# Side-chain swaps in a nanobody against a bacterial DUF86 domain-containing protein

Target sequence: MDQVILAEKLESLRRCVQRIEDKTPKDIGSLVRDIDLQDILVVNLTRAVQISIDIGSHIISSANQPMPQTMGDVFTKLQELGAISLDTSERLKKAVGFRNIAVHNYEVINWEIVYAICRNSLRDFRQFAQEICRYAVL

Starting nanobody, numbered sequentially along its chain: QVQLVESGGGLVQAGGSLRLSCAASGFTLDDNNVAWFRRAPGKEREFVAAIKWSDGSTFYTDSVKGRFTISRDHAKNTVSLQMNSLRPEDTAVYYCATFDVDDFRFYWGQGTRVTVSA

Predicted complex (target, then binder):
């Protein structure tokens, strides 16, 4: 397990989360009316999910485990290894669902769900980072 | 804000010893780990050792096991790296680092230089 790679990926995750926090508007109406803001939030949220998967994949590979076939299964495998809690695994699997919609079906994004994630669920990425740091001893 | 300052670097002959110190301030106890990294000239940073602030559990990269000892001092709010049986390949700038959960970021010290002559 390469702690330098993990530290670099955790810094990238922080930048994405910070950008979302900085750009999340006070109300959902502002989000729905502003295409640039929609793009900023979606890009950074999608990146945050991908970085979390990349961190998980690095840990799984370093543990000589078979790579999971789906992105959500990365978090299940991390939980089975003891790297993250069950609660963190379940919350990040929901974020994978959003990322898949954003990447493949942008036109059907539910902006109420995006807004709720940006306002209420960014802590899930922080909790993930904390649990990864404990596991990797960072 | 977390702040880290390393000290104790210097020039030493192979087989010798040095003790590095990392003084920390702004630390929130319980969830912090303190890690030592090093960067040799022209090389990428590599992990050396870490300690969990809360329970004192220690972790080492293979090349330093049995030679280096990391320890903590709650009263002084410091982490130390005792480096014994030093080799020329241990020559590097040594950095301490910690991840602050509240700020969601790494904090790095400025580094202290260790030179091991043959």
């Amino acid at each position: 397990m390469d702690q330098v790679i993990l530290a670099e990926k955790l810094e990238s995750l922080r930048r994405c989360v910070q950008r979302i926090e900085d750009k999340t508007p006070k109300d959902i109406g502002s989000l729905v009316r502003d295409i640039d803001l929609q793009d900023i939030l979606v890009v950074n949220l999608t990146r945050a999910v991908q970085i979390s998967i990349d961190i998980g994949s690095h840990i799984i590979s370093s543990a000589n485990q078979p790579m999971p076939q789906t992105m959500g299964d990365v978090f299940t495998k991390l939980q089975e290894l003891g790297a993250i809690s069950l609660d963190t695994s379940e919350r990040l699997k929901k974020a994978v669902g959003f990322r898949n919609i954003a990447v493949h079906n942008y036109e059907v994004i539910n902006w109420e769900i995006v807004y709720a994630i940006c306002r209420n669920s960014l802590r899930d990425f922080r909790q993930f980072a904390q649990e990864i740091c404990r596991y990797a001893v960072l | 804000q977390v702040q880290l300052v390393e000290s104790g670097g210097g020039l030493v002959q192979a087989g010798g010893s040095l003790r590095l110190s990392c003084a920390a301030s702004g630390f929130t106890l319980d969830d912090n780990n303190v890690a030592w990294f090093r960067r040799a000239p022209g090389k990428e940073r590599e992990f050396v050792a870490a300690i969990k602030w809360s329970d004192g559990s220690t972790f080492y990269t293979d090349s330093v096991k049995g030679r280096f000892t990391i320890s903590r001092d709650h009263a002084k709010n410091t982490v130390s790296l005792q480096m014994n049986s030093l080799r020329p390949e241990d020559t590097a700038v040594y950095y301490c680092a910690t991840f602050d959960v509240d700020d969601f970021r790494f904090y790095w010290g400025q580094g202290t230089r260790v030179t091991v002559s043959a």

All structures and outcomes below were predicted by computer, and none was verified in the laboratory.

1. The swap F99K, in CDR3, was predicted to diminish binding. The nanobody's Phe99 had rested against target Ala129 and Cys133, and the lysine variant could not be placed reliably on the target. In this setting, the flexible, charged chain apparently did not make up for the ring's packing. The starting design remained the running best.

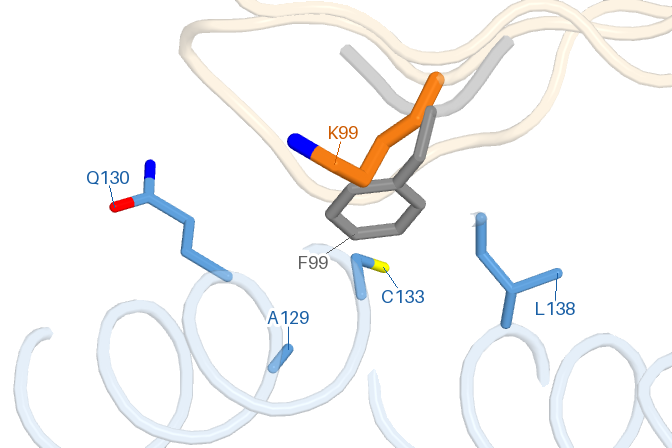
F99K is shown with the old side chain in gray, the new one in orange, and target Ala129, Gln130, Cys133 and Leu138 in blue. Each close-up shows one of several predicted models, with close polar atoms joined by dashes; the discussion ignores those that don't recur across predictions.

2. A50W+F104D+R105H was expected to reduce affinity. In CDR2, Ala50 had grazed target Val137. In CDR3, Phe104 had covered target Leu13, Arg14, Val17, Arg126 and Ala129, while Arg105 lay against target Arg14. No dependable complex emerged. Putting aspartate on a partly hydrophobic patch was a plausible cost, but the three swaps were not separated.

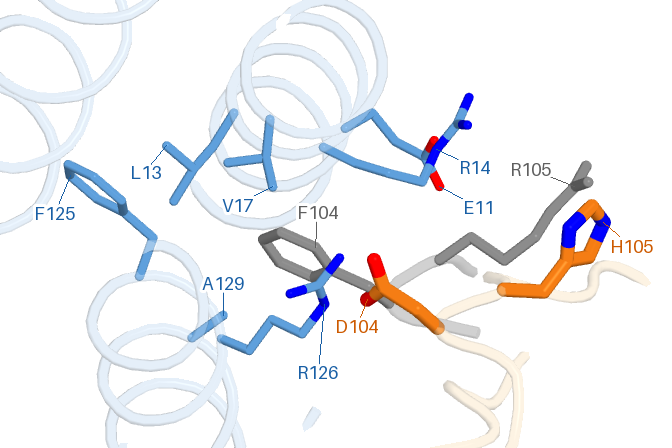
F104D and R105H are overlaid on the earlier design's pose, near target Leu13, Arg14, Val17 and Arg126.

3. For N32Y+F99L+F104W, binding was predicted to diminish. Asn32 in CDR1 had made no lasting contact, whereas both CDR3 phenylalanines had packed against target helices. One ring became smaller and aliphatic while the other grew, but the variant's position was too uncertain to assign blame.

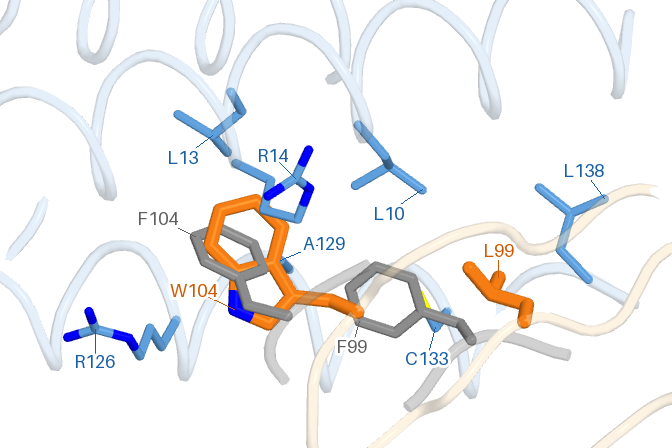
F104W and F99L appear with target Leu13, Arg14, Ala129 and Cys133.

4. D55E, in CDR2, left predicted binding essentially unchanged. Neither aspartate nor the longer glutamate touched the target consistently, and the charge was preserved. The starting design was kept.

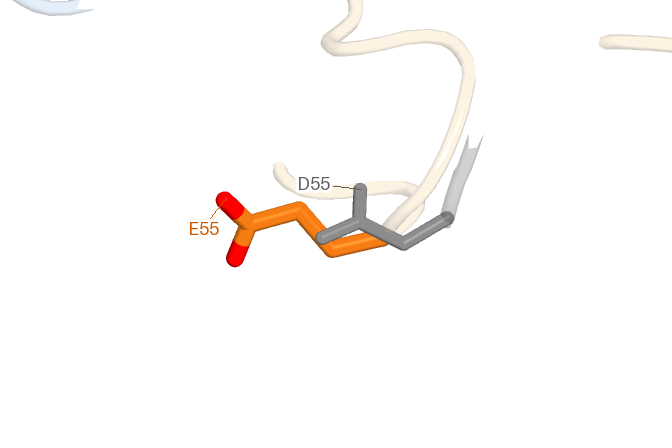
D55E is shown with no target residue near enough to draw.

5. N33S+K52R+F104W was predicted to boost binding and became the running best. In CDR1, Asn33 had hydrogen-bonded to the backbone of target Cys133 and touched Leu138, whereas the smaller serine lay against target Val137 and Leu138. In CDR2, arginine traded Lys52's contact with target Val137 for a hydrogen bond to the backbone of target Arg134. Trp104 kept the phenylalanine's partners, and its larger ring also reached target Phe125. Any of the three swaps could have contributed.

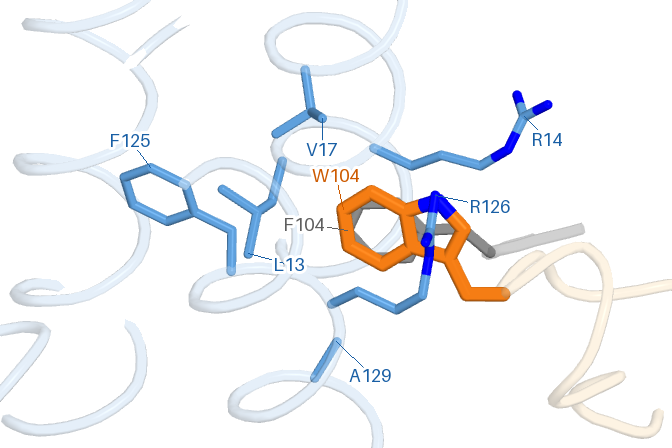
F104W is shown among target Leu13, Arg14, Val17, Phe125, Arg126 and Ala129.

6. R105E was expected to reduce affinity sharply. The nanobody's Arg105 had packed against target Arg14 despite their shared positive charge. Glutamate might have formed a salt bridge there, yet the variant had no convincing binding mode. Arginine's long chain may have mattered more than the repulsion, although the contacts did not settle this.

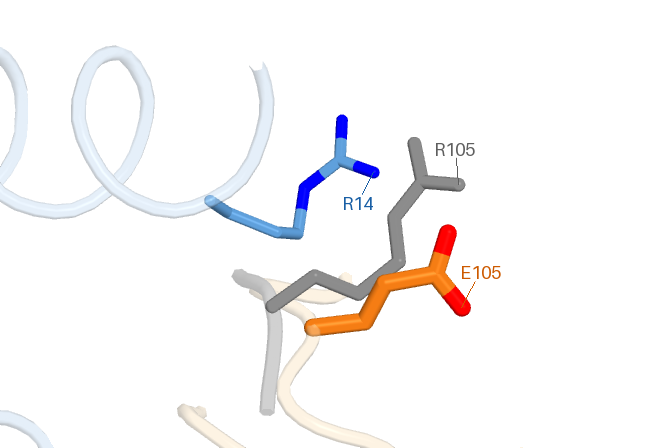
R105E is shown beside target Arg14.

7. F99E was predicted to diminish binding greatly. Phe99 had been lying against target Gln130 and Cys133, and with glutamate the arrangement of the complex became uncertain. The swap removed aromatic packing and probably introduced a charge that this site could not satisfy.

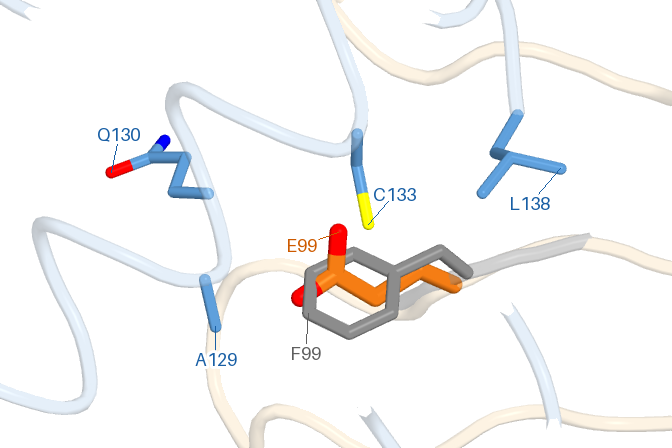
F99E appears with target Ala129, Gln130, Cys133 and Leu138.

8. With S33Y, expected affinity was much reduced. Ser33 had fitted against target Val137 and Leu138, and no trustworthy placement was found for the variant. A space that accepted serine or asparagine was probably too tight for a phenol ring.

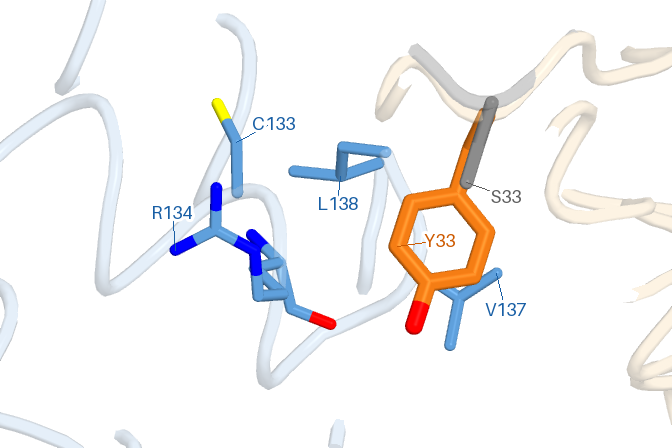
S33Y is overlaid on the earlier design's pose, beside target Cys133, Arg134, Val137 and Leu138.

9. S33N+R52K+F99L was predicted to diminish binding severely. Two reversions removed the serine beside target Val137 and the arginine bonded to target Arg134, while leucine replaced the ring on target Gln130 and Cys133. The new contacts could not be modelled with confidence. Trp104, still present, was evidently insufficient to offset this combination.

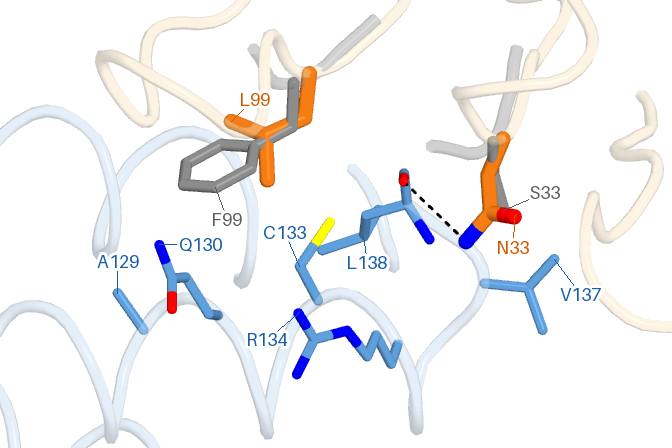
S33N and F99L are shown near target Gln130, Cys133, Val137 and Leu138.

10. F59L, in CDR2, was expected to enhance affinity and joined the running best. Phe59 had packed against target Val137, whereas leucine only brushed target Gln3, Ala136 and Val137. These lighter contacts did not readily explain the gain, though a smaller hydrophobic side chain may have let its neighbors settle better.

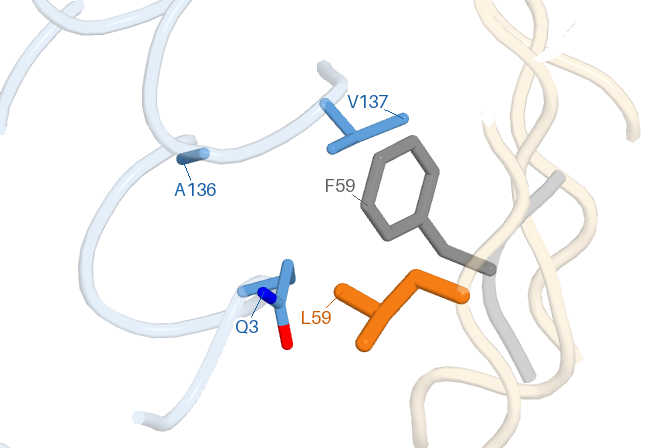
F59L appears with target Gln3, Ala136 and Val137.

11. F99K, made on this running best, was predicted to boost binding and was carried forward. Lysine kept the contact with target Cys133, gave up that with Gln130, and hydrogen-bonded to the backbone of Leu138, the target's last residue. The nanobody's Val101 also lost a backbone hydrogen bond to target Gln130. Lysine's long chain and terminal amine plausibly suited the reach to the target's chain end. The same swap had fared worse in variant 1, so its value depended on the intervening changes.

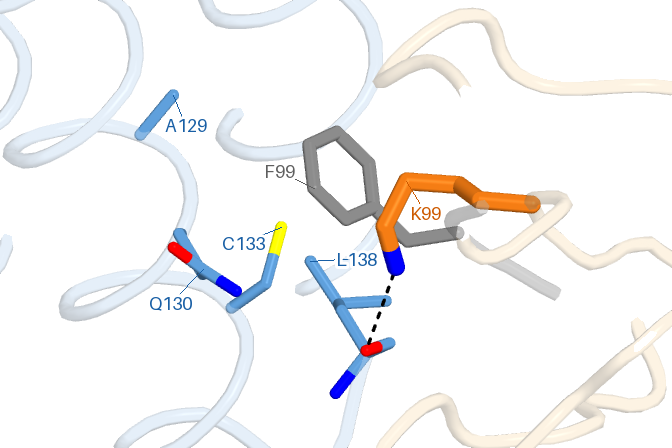
F99K is shown among target Ala129, Gln130, Cys133 and Leu138.

12. The reversion W104F was expected to reduce affinity substantially. Phenylalanine still touched target Arg14, Arg126 and Ala129 but lost Leu13, Val17 and Phe125. The hydrogen bond from nanobody Lys99 to target Leu138 also disappeared. This single swap isolated tryptophan's value in this background, suggesting that the indole both filled the hydrophobic patch and steadied CDR3.

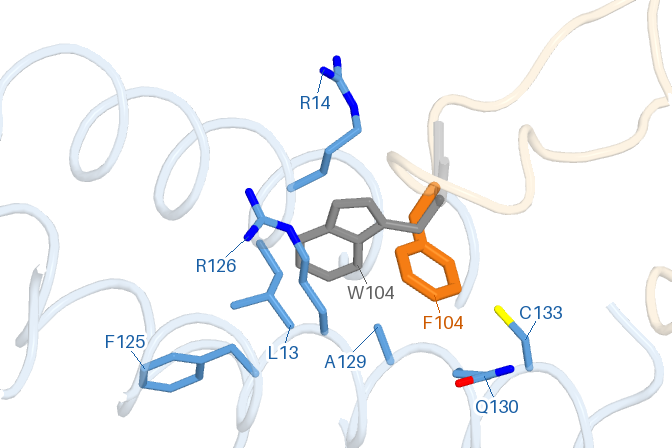
W104F appears with target Leu13, Arg14, Phe125, Arg126 and Ala129.

13. I51H, in CDR2, was predicted to diminish binding strongly. Ile51 had only skimmed target Val137, too little to explain why the variant lacked a well-defined complex. This position usually points into a nanobody's core, so a polar ring may have disturbed the support for neighboring Arg52.

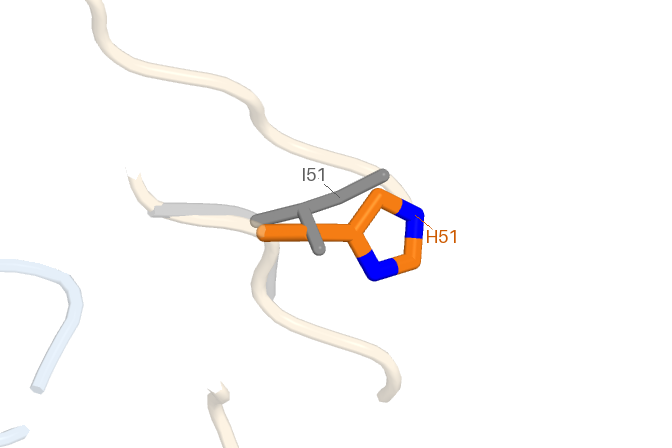
I51H is shown with no target residue within drawing range.

14. D31T+L59F+K99L was expected to reduce affinity by a wide margin. Asp31 in CDR1 had lightly touched target Arg134, Leu59 had by now settled against target Gln3 and Val137, and Lys99 had bonded to target Leu138. A leucine side chain could not supply that bond, and L59F undid an earlier gain. With three swaps and no reliable structure, their shares remained unknown.

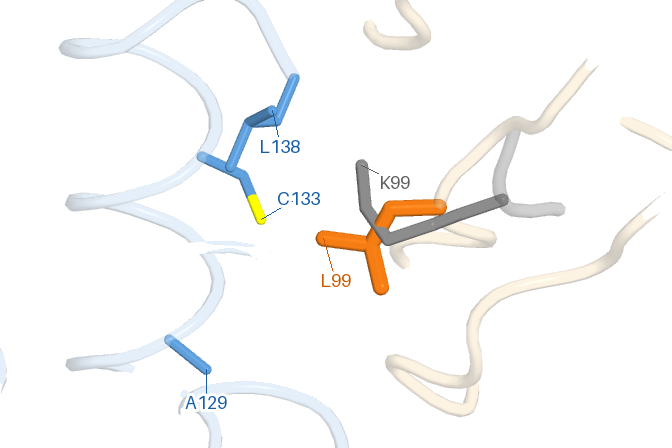
K99L is shown near target Ala129, Cys133 and Leu138.

15. R52D greatly diminished predicted binding. The nanobody's Arg52 had both leaned on target Arg134 and hydrogen-bonded to its backbone, and the aspartate variant found no clear position on the target. Although opposite in charge to that arginine, aspartate was short and could not donate the hydrogen bond, which probably accounted for the loss.

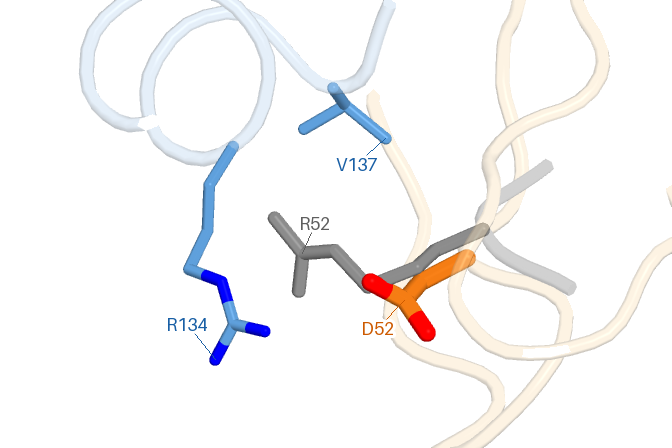
R52D appears beside target Arg134 and Val137.

The best design overall was variant 11, carrying N33S+K52R+F59L+F99K+F104W. Together these swaps were predicted to boost binding greatly over the start, with moderate confidence in the modelled interface.

Final sequence: QVQLVESGGGLVQAGGSLRLSCAASGFTLDDNSVAWFRRAPGKEREFVAAIRWSDGSTLYTDSVKGRFTISRDHAKNTVSLQMNSLRPEDTAVYYCATKDVDDWRFYWGQGTRVTVSA

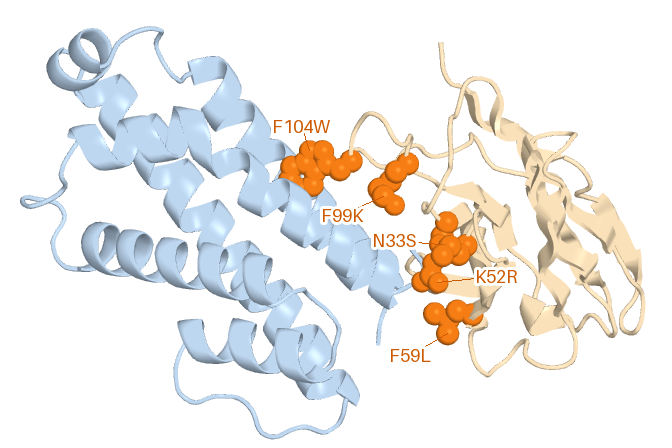
The whole final complex is shown with the target in pale blue, the nanobody in pale orange, and the side chains that differ from the start as orange spheres.

Against this target, the predictions favored aromatic packing from CDR3. Tryptophan at nanobody position 104 covered target Leu13, Arg14, Val17, Phe125, Arg126 and Ala129, and Phe106 met target Ala7, Leu10 and Leu138. Framework Phe37 and Phe47 added packing around target Gln3, although these three phenylalanines were never varied.

Near the target's C-terminus, the predictions favored long hydrogen-bond donors: Arg52 for the backbone of target Arg134 and, once the other swaps were present, Lys99 for that of target Leu138. Around target Val137 they preferred modest side chains, with serine at nanobody position 33 and leucine at 59. They also favored keeping the nanobody's hydrophobic Ile51, and its Arg105 despite the like charge nearby. They disfavored a bulky ring at 33, histidine at 51, and acidic residues at 52, 99 or 105, even where a target arginine lay close by.